# Design review: an antibody Fv against a cupin domain-containing protein from Bacilli

Target sequence: MKKISTANHLGEKNKHVEKVLSLANADVVNIQLKAGEEIPEHDSKRDVVIVIRQGEVKFTVEGNEVHLREGDFLQLNPVEKHSLTAISEIDIVVFQIVAGE

Starting Fv, with heavy chain (HC) and light chain (LC) each numbered sequentially: VH: EVQLQQSGAELVRPGALVKLSCKASGFSITSRRIHWVKQRPEQGLELIGWISLQAGEIIYDPKFQDKASITADTSSNTAYLQLSSLTSEDTAVYYCARMLAGAYGYWGQGTTLTVSS VL: DIKMTQSPSSMSASLGESVTITCKASRDVDIFVSWYQQKPWKSPKTLIYYMDDLDDGVPSRFSGSGSGQDYSLTISSLESDDTATYYCLQSITKLPTFGSGTKLELK

Structure prediction before any mutation:
Amino acid sequence: MKKISTANHLGEKNKHVEKVLSLANADVVNIQLKAGEEIPEHDSKRDVVIVIRQGEVKFTVEGNEVHLREGDFLQLNPVEKHSLTAISEIDIVVFQIVAGE
Amino acid sequence: EVQLQQSGAELVRPGALVKLSCKASGFSITSRRIHWVKQRPEQGLELIGWISLQAGEIIYDPKFQDKASITADTSSNTAYLQLSSLTSEDTAVYYCARMLAGAYGYWGQGTTLTVSS
Amino acid sequence: DIKMTQSPSSMSASLGESVTITCKASRDVDIFVSWYQQKPWKSPKTLIYYMDDLDDGVPSRFSGSGSGQDYSLTISSLESDDTATYYCLQSITKLPTFGSGTKLELK
């Protein structure tokens, strides 16, 4: 087993994106943003599950806005383009899951 | 299948204007950005800029701000790169590209522009 | 904008060796680094996206690593087909920027 703890980096950075765990079929990414910061439009070849650990964030998915807050999950299909803008200071965890064999 | 088909090679005089095309298939240019990349002979890759029809936004690298004009036509699913006041410095291969997963996953075949007096 | 300082500009190596190409960003770019291979008269081809994820069909002897501002592409067990120019790209901002390129030749 392995315990992963994520430190808060927003005392020194405006945005922080880190791969905190890599498994054979998944990556786990931690994203931290100050209010008003954003991640520009991108997509993924993997299935994506996003968990809001702290704060409120606006996602734009294929041109549609969705507002998420602490405790919400967002599922994105492969190649669904998305961007996000922090409404408050946020901490989110992103699971990027490779299709099985 | 996603494809980007670019217009053919151009030979032009200094001071002229040229318009290069990039026809997309397998996706709509209303839903994805089209990026333009310059590569001089034996030189590296340089982003010129990109267009997003969905966001109504066009972004240029500052060094191309007064050289390049990016447009698109939704009816033909085609993006365009216009280059003005051509000099020998504009002799290059020009690529259009589309992102996938934060990287340029799809590229056109490139258009060679030669500026010769 | 963010400058990507790529080194070396060129290198020679023997079949079967491992080589490492580096890019240093002028600011933190986190995981938003990708690597490309380009052969003469061809469009660039994605090797690595999101710092260390292999693109489809890319051999596992290619690997990416890094964090913050310092990033590397490693090619192990070099093959003659690896003769090409390699580029890094940052895409953390709306204005992606390429490194200057590394020309790799096999002896």

All structures and effects on binding described here are computed predictions, not measurements.

## Step 1: HC Q to A at position 54 and A to Y at 101; LC D to Q at 28 and F to Y at 32

The predicted call on these substitutions is sharply reduced binding. The variant has no reliable pose, so only the old contacts are known. In the starting design, HC Q54 hydrogen-bonds to target K81, the HC A101 backbone bonds to target D43, LC D28 pairs with target K13, and LC F32 rests on target V17 and I39. Lost polar contacts or added bulk could be responsible.

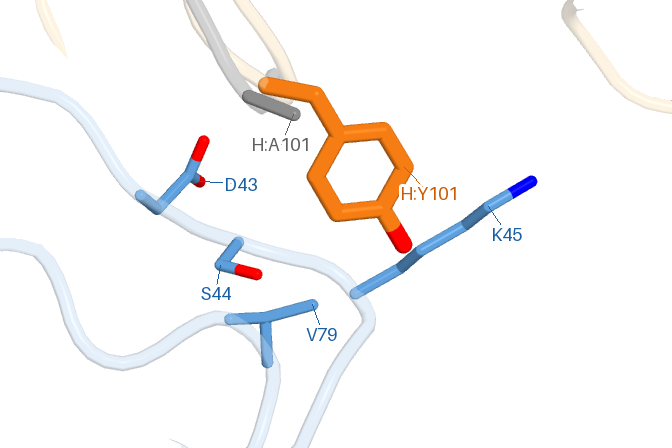
HC A to Y at position 101 near target D43, S44 and K45, with the old side chain gray, the new one orange and target residues blue. Dashes in these pictures mark polar contacts in a single prediction; only those that persist from model to model count as bonds in the text.

## Step 2: HC R to Q at position 33 and G to S at 102; LC D to R at 53 and T to I at 93

Against the target, this variant shows a predicted loss in affinity. LC D53 forms salt bridges with target K19 and R46. Arginine gains one with target D27 but puts positive charge beside both former partners, probably a poor trade. HC Q33 also gives up the bridge to target E41, while HC S102 and LC I93 make little or no contact.

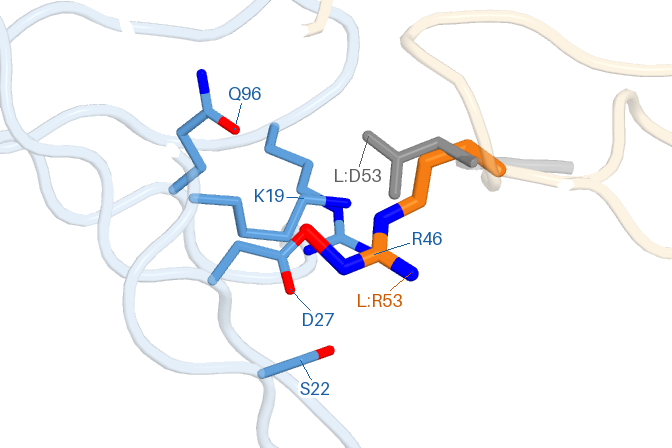
LC D to R at position 53, with target K19, D27 and R46.

## Step 3: HC A to I at position 101; LC D to Y at 30

Predicted binding goes far down with this pair, and the complex cannot be placed with confidence. Tyrosine removes the charge that pairs LC D30 with target K13. Branched isoleucine may crowd the spot where the HC A101 backbone bonds to target D43, though neither explanation can be confirmed.

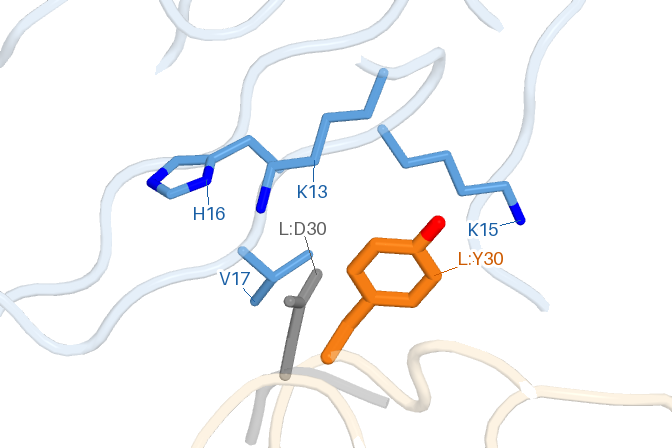
LC D to Y at position 30, with target K13, K15, H16 and V17.

## Step 4: HC R to Q at position 33, L to R at 100 and A to S at 101; LC D to H at 30

With these substitutions, the modelled complex seems more loosely bound. HC L100 lies against target K45, and arginine loses that contact, plausibly because both are positive. HC Q33 again drops the bridge to target E41, while HC S101 keeps the backbone bond to target D43. LC H30 packs against target K15 and V17 without the aspartate's polar contacts.

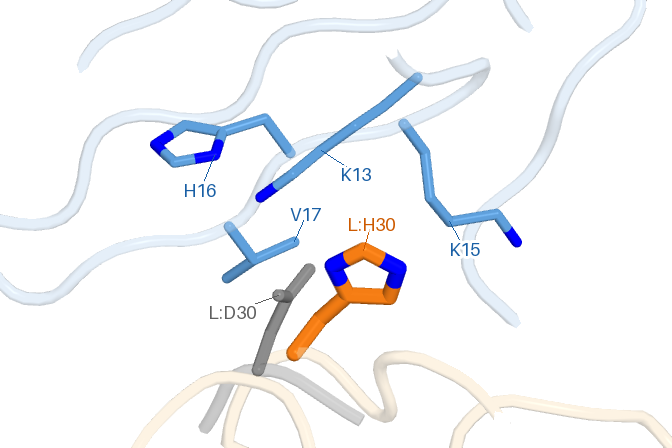
LC D to H at position 30, with target K13, K15, H16 and V17.

## Step 5: LC Y to R at position 49 and D to Q at 55

This variant's predicted grip on the target is far looser than before. Both original residues engage target K45, framework LC Y49 by packing and LC D55 by a salt bridge. No dependable pose emerges, but adding a positive charge and removing a negative one beside a lysine is likely unfavorable. The starting design is still the parent sequence.

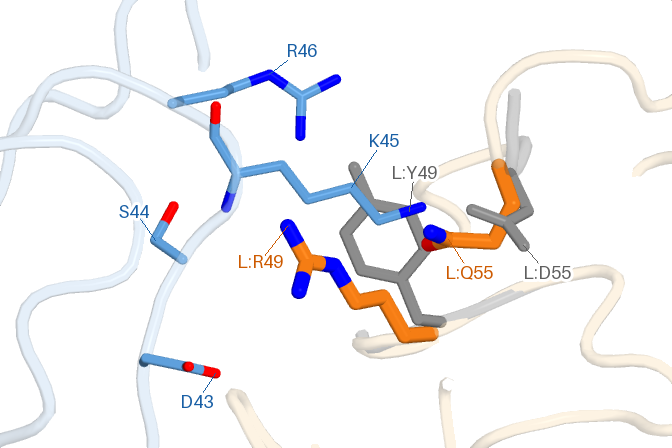
LC Y to R at position 49 and D to Q at 55, overlaid on the earlier design's pose near target K45 and R46.

## Step 6: HC A to Q at position 101; LC Y to E at 50

The prediction for this pair is enhanced binding. HC Q101 keeps the backbone bond to target D43, and its longer polar side chain reaches along target S44 and K45, hydrogen-bonding to the K45 backbone. LC E50 exchanges a bond to the target D43 backbone for a bond and packing with target H42.

Elsewhere, HC R32 gains a bridge to target D43, and target K45 leaves LC Y49 and D55 for LC D56. Either substitution could supply the gain, and both enter the parent sequence.

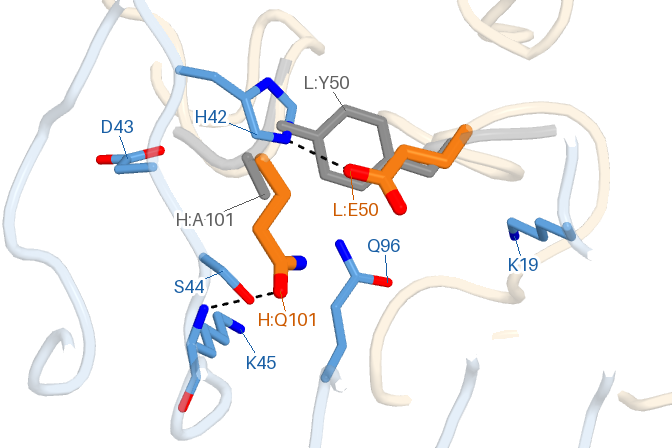
HC A to Q at position 101 and LC Y to E at 50, with target K19 and H42 through K45.

## Step 7: HC G to M at position 102; LC E to Y at 50 and S to G at 91

This variant registers a computed loss in affinity. HC M102 adds packing against target P40 and H42, but LC Y50 lacks the glutamate's contacts with that histidine, and LC G91 only grazes target P40. The bridge from LC D53 to target R46 also disappears. The methionine's bulk may be shifting its neighbors.

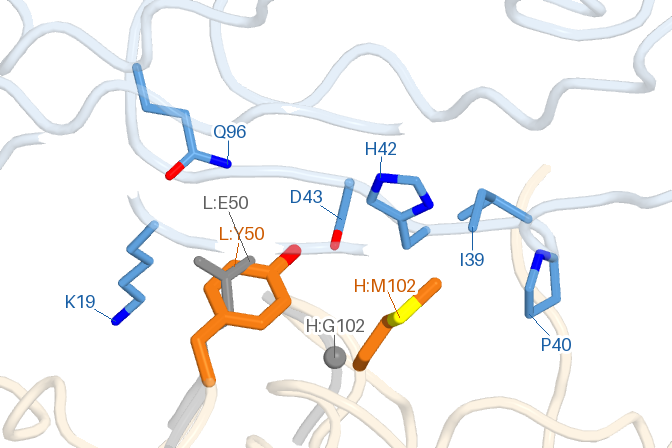
LC E to Y at position 50 and HC G to M at 102, with target K19, P40 and H42.

## Step 8: HC L to G at position 100 and Q to N at 101; LC D to E at 30

Binding is expected to go down with these three. HC N101 still bonds to target D43 but, one carbon shorter than glutamine, no longer reaches target S44 or K45. HC G100 also gives up packing against that lysine. Since LC E30 preserves the aspartate's contacts, the combined retreat of the HC loop is the likelier cause.

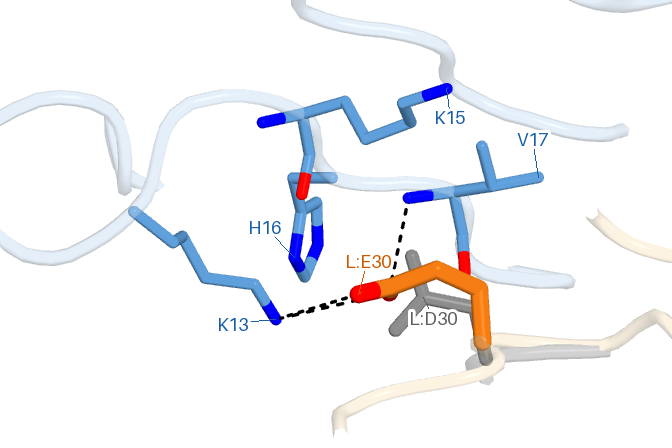
LC D to E at position 30, with target K13, H16 and V17.

## Step 9: HC S to D at position 31; LC D to L at 30

With this pair, the modelled complex seems about as tightly bound, and the parent sequence stays. HC D31 bonds to target K81 through its backbone, as serine does. LC L30 loses the bridge to target K13 and the bond to the target V17 backbone, but lies against target K15 and V17. Nonpolar packing may be offsetting the lost polar contacts.

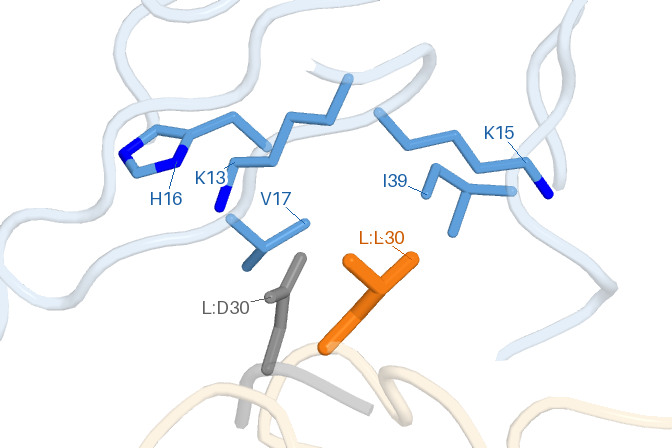
LC D to L at position 30, with target K13, K15 and V17.

## Step 10: HC L to G at position 100; LC D to L at 30

The predicted grip is looser than that of the parent sequence. LC L30 packs as in step 9. HC G100 has no side chain to lay against target K45, and neighboring HC Q101 loses its bond to that residue's backbone. Glycine may be costly in this setting, but the comparison is imperfect because step 9 also carries HC D31.

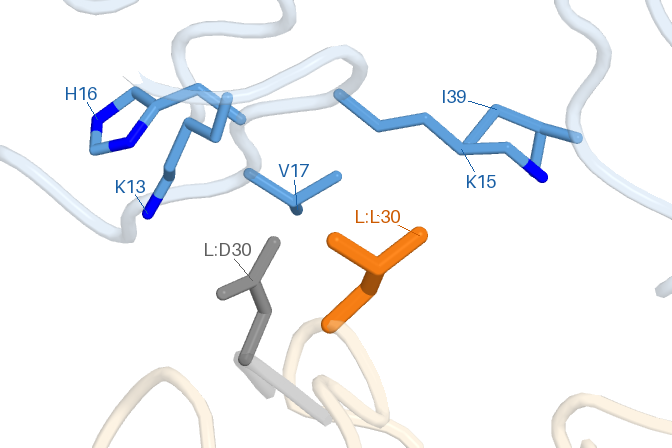
LC D to L at position 30, with target K15, H16, V17 and I39.

## Step 11: HC S to D at position 31; LC I to M at 31, F to V at 32 and E to Y at 50

The predicted call here is greatly reduced binding, with no trustworthy pose. In the parent sequence, LC I31 covers target V17 through K19, and LC F32 covers target V17 and I39. Flexible methionine and smaller valine may break up this hydrophobic patch, although the other two substitutions cannot be excluded.

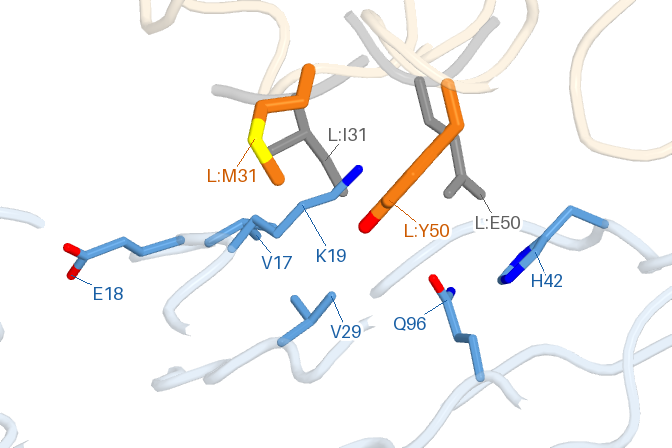
LC I to M at position 31 and E to Y at 50, with target V17, E18, K19 and H42.

## Step 12: HC R to Y at position 32; LC D to H at 28 and D to N at 55

Modelled against the target, this variant shows a large loss in affinity. HC R32 bridges to target D43 and E62 and bonds to the target V79 backbone, whereas tyrosine retains only packing against target K81. LC H28 touches target K13 without a salt bridge, and LC N55 loses an already marginal contact. Removing complementary charges probably explains the drop.

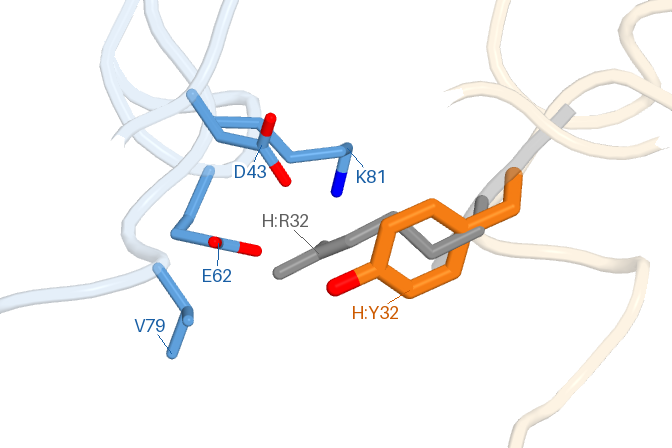
HC R to Y at position 32, with target D43, E62, V79 and K81.

## Step 13: LC D to L at position 30, E to Y at 50 and S to T at 91

Predicted binding goes up, and all three substitutions join the parent sequence. LC L30 trades polar contacts for packing along target K15, H16 and V17. The restored LC Y50 both rests against target H42 and bonds to the target D43 backbone, neither of which it does in step 7.

LC T91 only brushes target P40, but LC F32, M51 and I92 gain packing against target H42, K19 and P40 respectively. Since LC L30 and Y50 each appear in earlier variants that bring no gain, the benefit seems to depend on the threonine or on the combination.

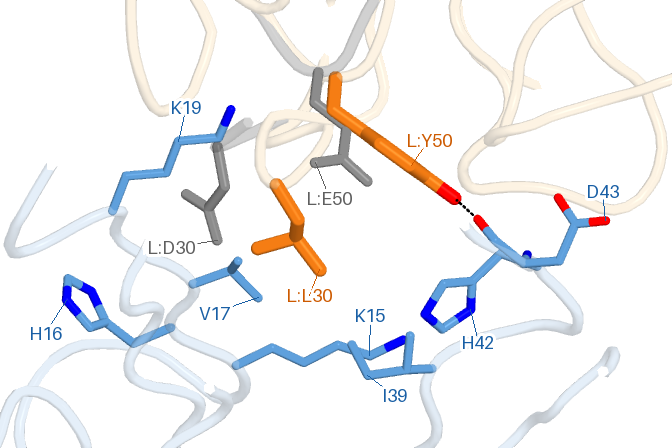
LC D to L at position 30 and E to Y at 50, with target K15, V17, H42 and D43.

## Step 14: HC S to Q at position 31; LC F to L at 32, T to F at 91 and I to F at 92

With these four, the computed complex seems far more loosely bound, and its geometry is uncertain. In the parent sequence, LC F32 sits against target I39 and H42, with LC I92 against target P40. Removing one ring and adding two nearby may spoil that fit. HC S31 bonds through its backbone, making its replacement a weaker suspect.

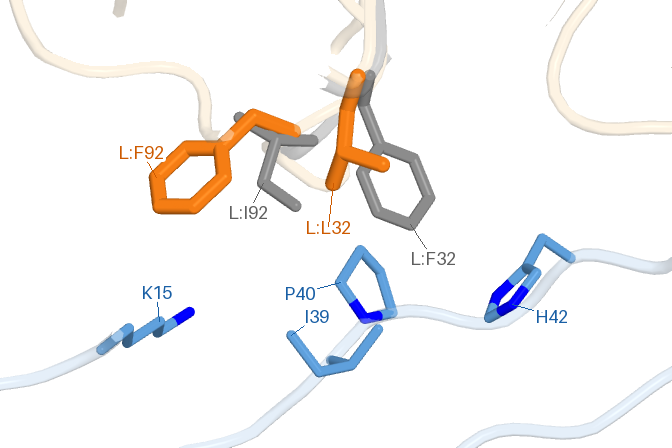
LC F to L at position 32 and I to F at 92, with target I39, P40 and H42.

## Step 15: HC R to W at position 32 and Q to E at 101; LC D to A at 53 and D to E at 56

This variant's predicted hold is much looser than before. HC W32 packs against target D43, V79 and K81 but lacks arginine's polar bonds. LC A53 forfeits the bridges to target K19 and R46, and LC E56 the one to target K45. HC E101 keeps glutamine's contacts while placing an acid beside target D43. Poorer charge matching is the likely common cause.

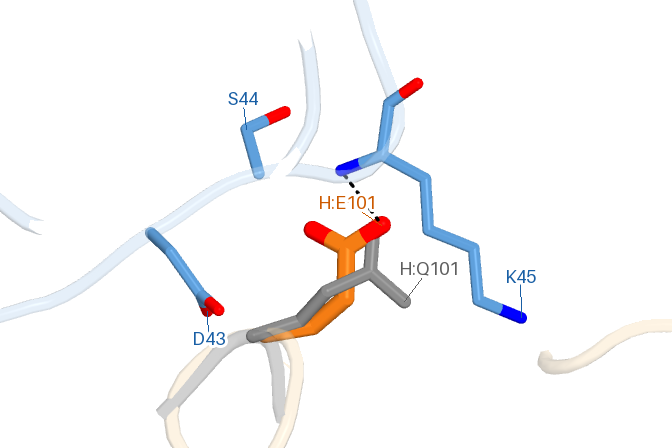
HC Q to E at position 101, with target D43, S44 and K45.

## Step 16: HC S to D at position 31, S to D at 52, L to G at 100 and G to A at 102

These substitutions are predicted to enhance binding, and all four carry forward. Their own contacts do not explain why. HC D31 keeps the backbone bond to target K81, HC D52 sits near the like charge of target E41, HC G100 loses packing against target K45, and HC A102 has no stable partner.

The gain may be indirect. HC Q101 adds a hydrogen bond and packing with target D43 while releasing the target K45 backbone, and HC R32 moves its bridge from target E62 to D43. Set beside steps 8 and 10, this suggests that the effect of HC G100 depends on its surroundings.

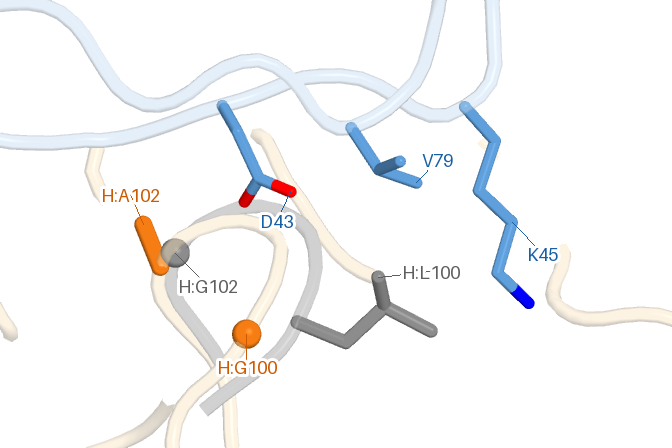
HC L to G at position 100 and G to A at 102, with target D43, K45 and V79.

## Step 17: HC R to N at position 33; LC F to S at 32

This variant gives a large predicted loss in affinity. HC R33 only skims target E41 in the parent sequence, so asparagine has little contact to lose. Small, polar LC S32 abandons the ring's packing against target I39 and H42, which is the more plausible cause.

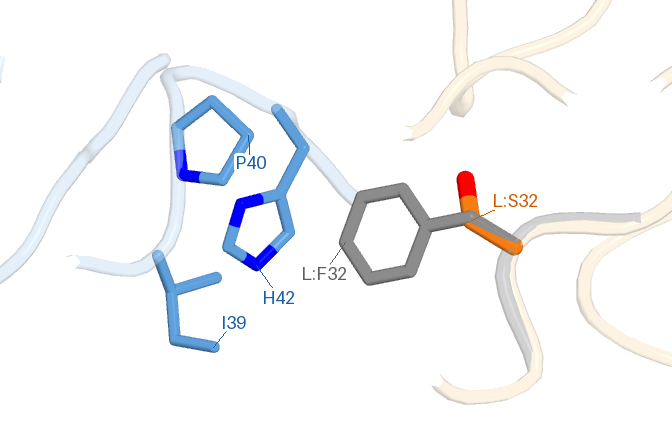
LC F to S at position 32, with target I39, P40 and H42.

## The resulting design and what the predictions favor

The best design comes from step 16 and is predicted to bind far better than the start. It carries HC D31, D52, G100, Q101 and A102, with LC L30 and T91.

Final sequence: VH: EVQLQQSGAELVRPGALVKLSCKASGFSITDRRIHWVKQRPEQGLELIGWIDLQAGEIIYDPKFQDKASITADTSSNTAYLQLSSLTSEDTAVYYCARMGQAAYGYWGQGTTLTVSS VL: DIKMTQSPSSMSASLGESVTITCKASRDVLIFVSWYQQKPWKSPKTLIYYMDDLDDGVPSRFSGSGSGQDYSLTISSLESDDTATYYCLQTITKLPTFGSGTKLELK

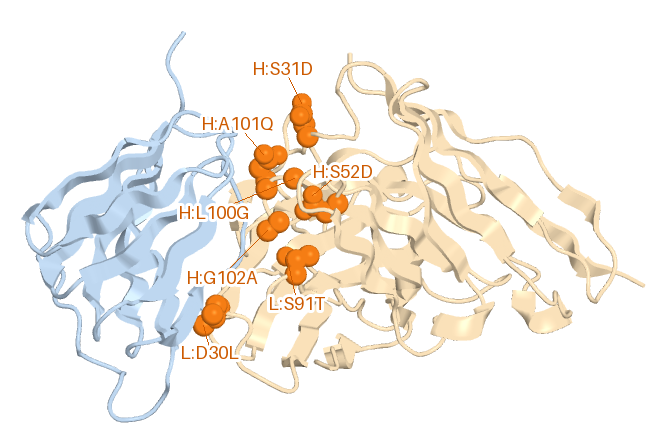
The whole final complex, with the target pale blue, the binder pale orange and side chains that differ from the start as orange spheres.

No substitution is tested alone, so preferences at single positions are inferences. Around target D43, the predictions favor a positive charge at HC 32 and a long, neutral hydrogen-bonding side chain at HC 101, supplied by arginine and glutamine. They favor acids facing the target's lysines: LC D28 at K13, LC D52 and D53 at K19, and LC D55 and D56 at K45.

Between these charged sites, they favor hydrophobic packing, with LC L30 and I31 over target V17, LC F32 against target I39 and H42, and LC I92 against target P40. LC 50 accommodates tyrosine or glutamate, depending on context.

The predictions argue against aromatics at HC 32, bulky hydrophobic residues at HC 101, and removing or reversing the acids at LC 28, 53 and 55. Above all, they favor keeping LC F32, since every variant that replaces it shows a large predicted loss.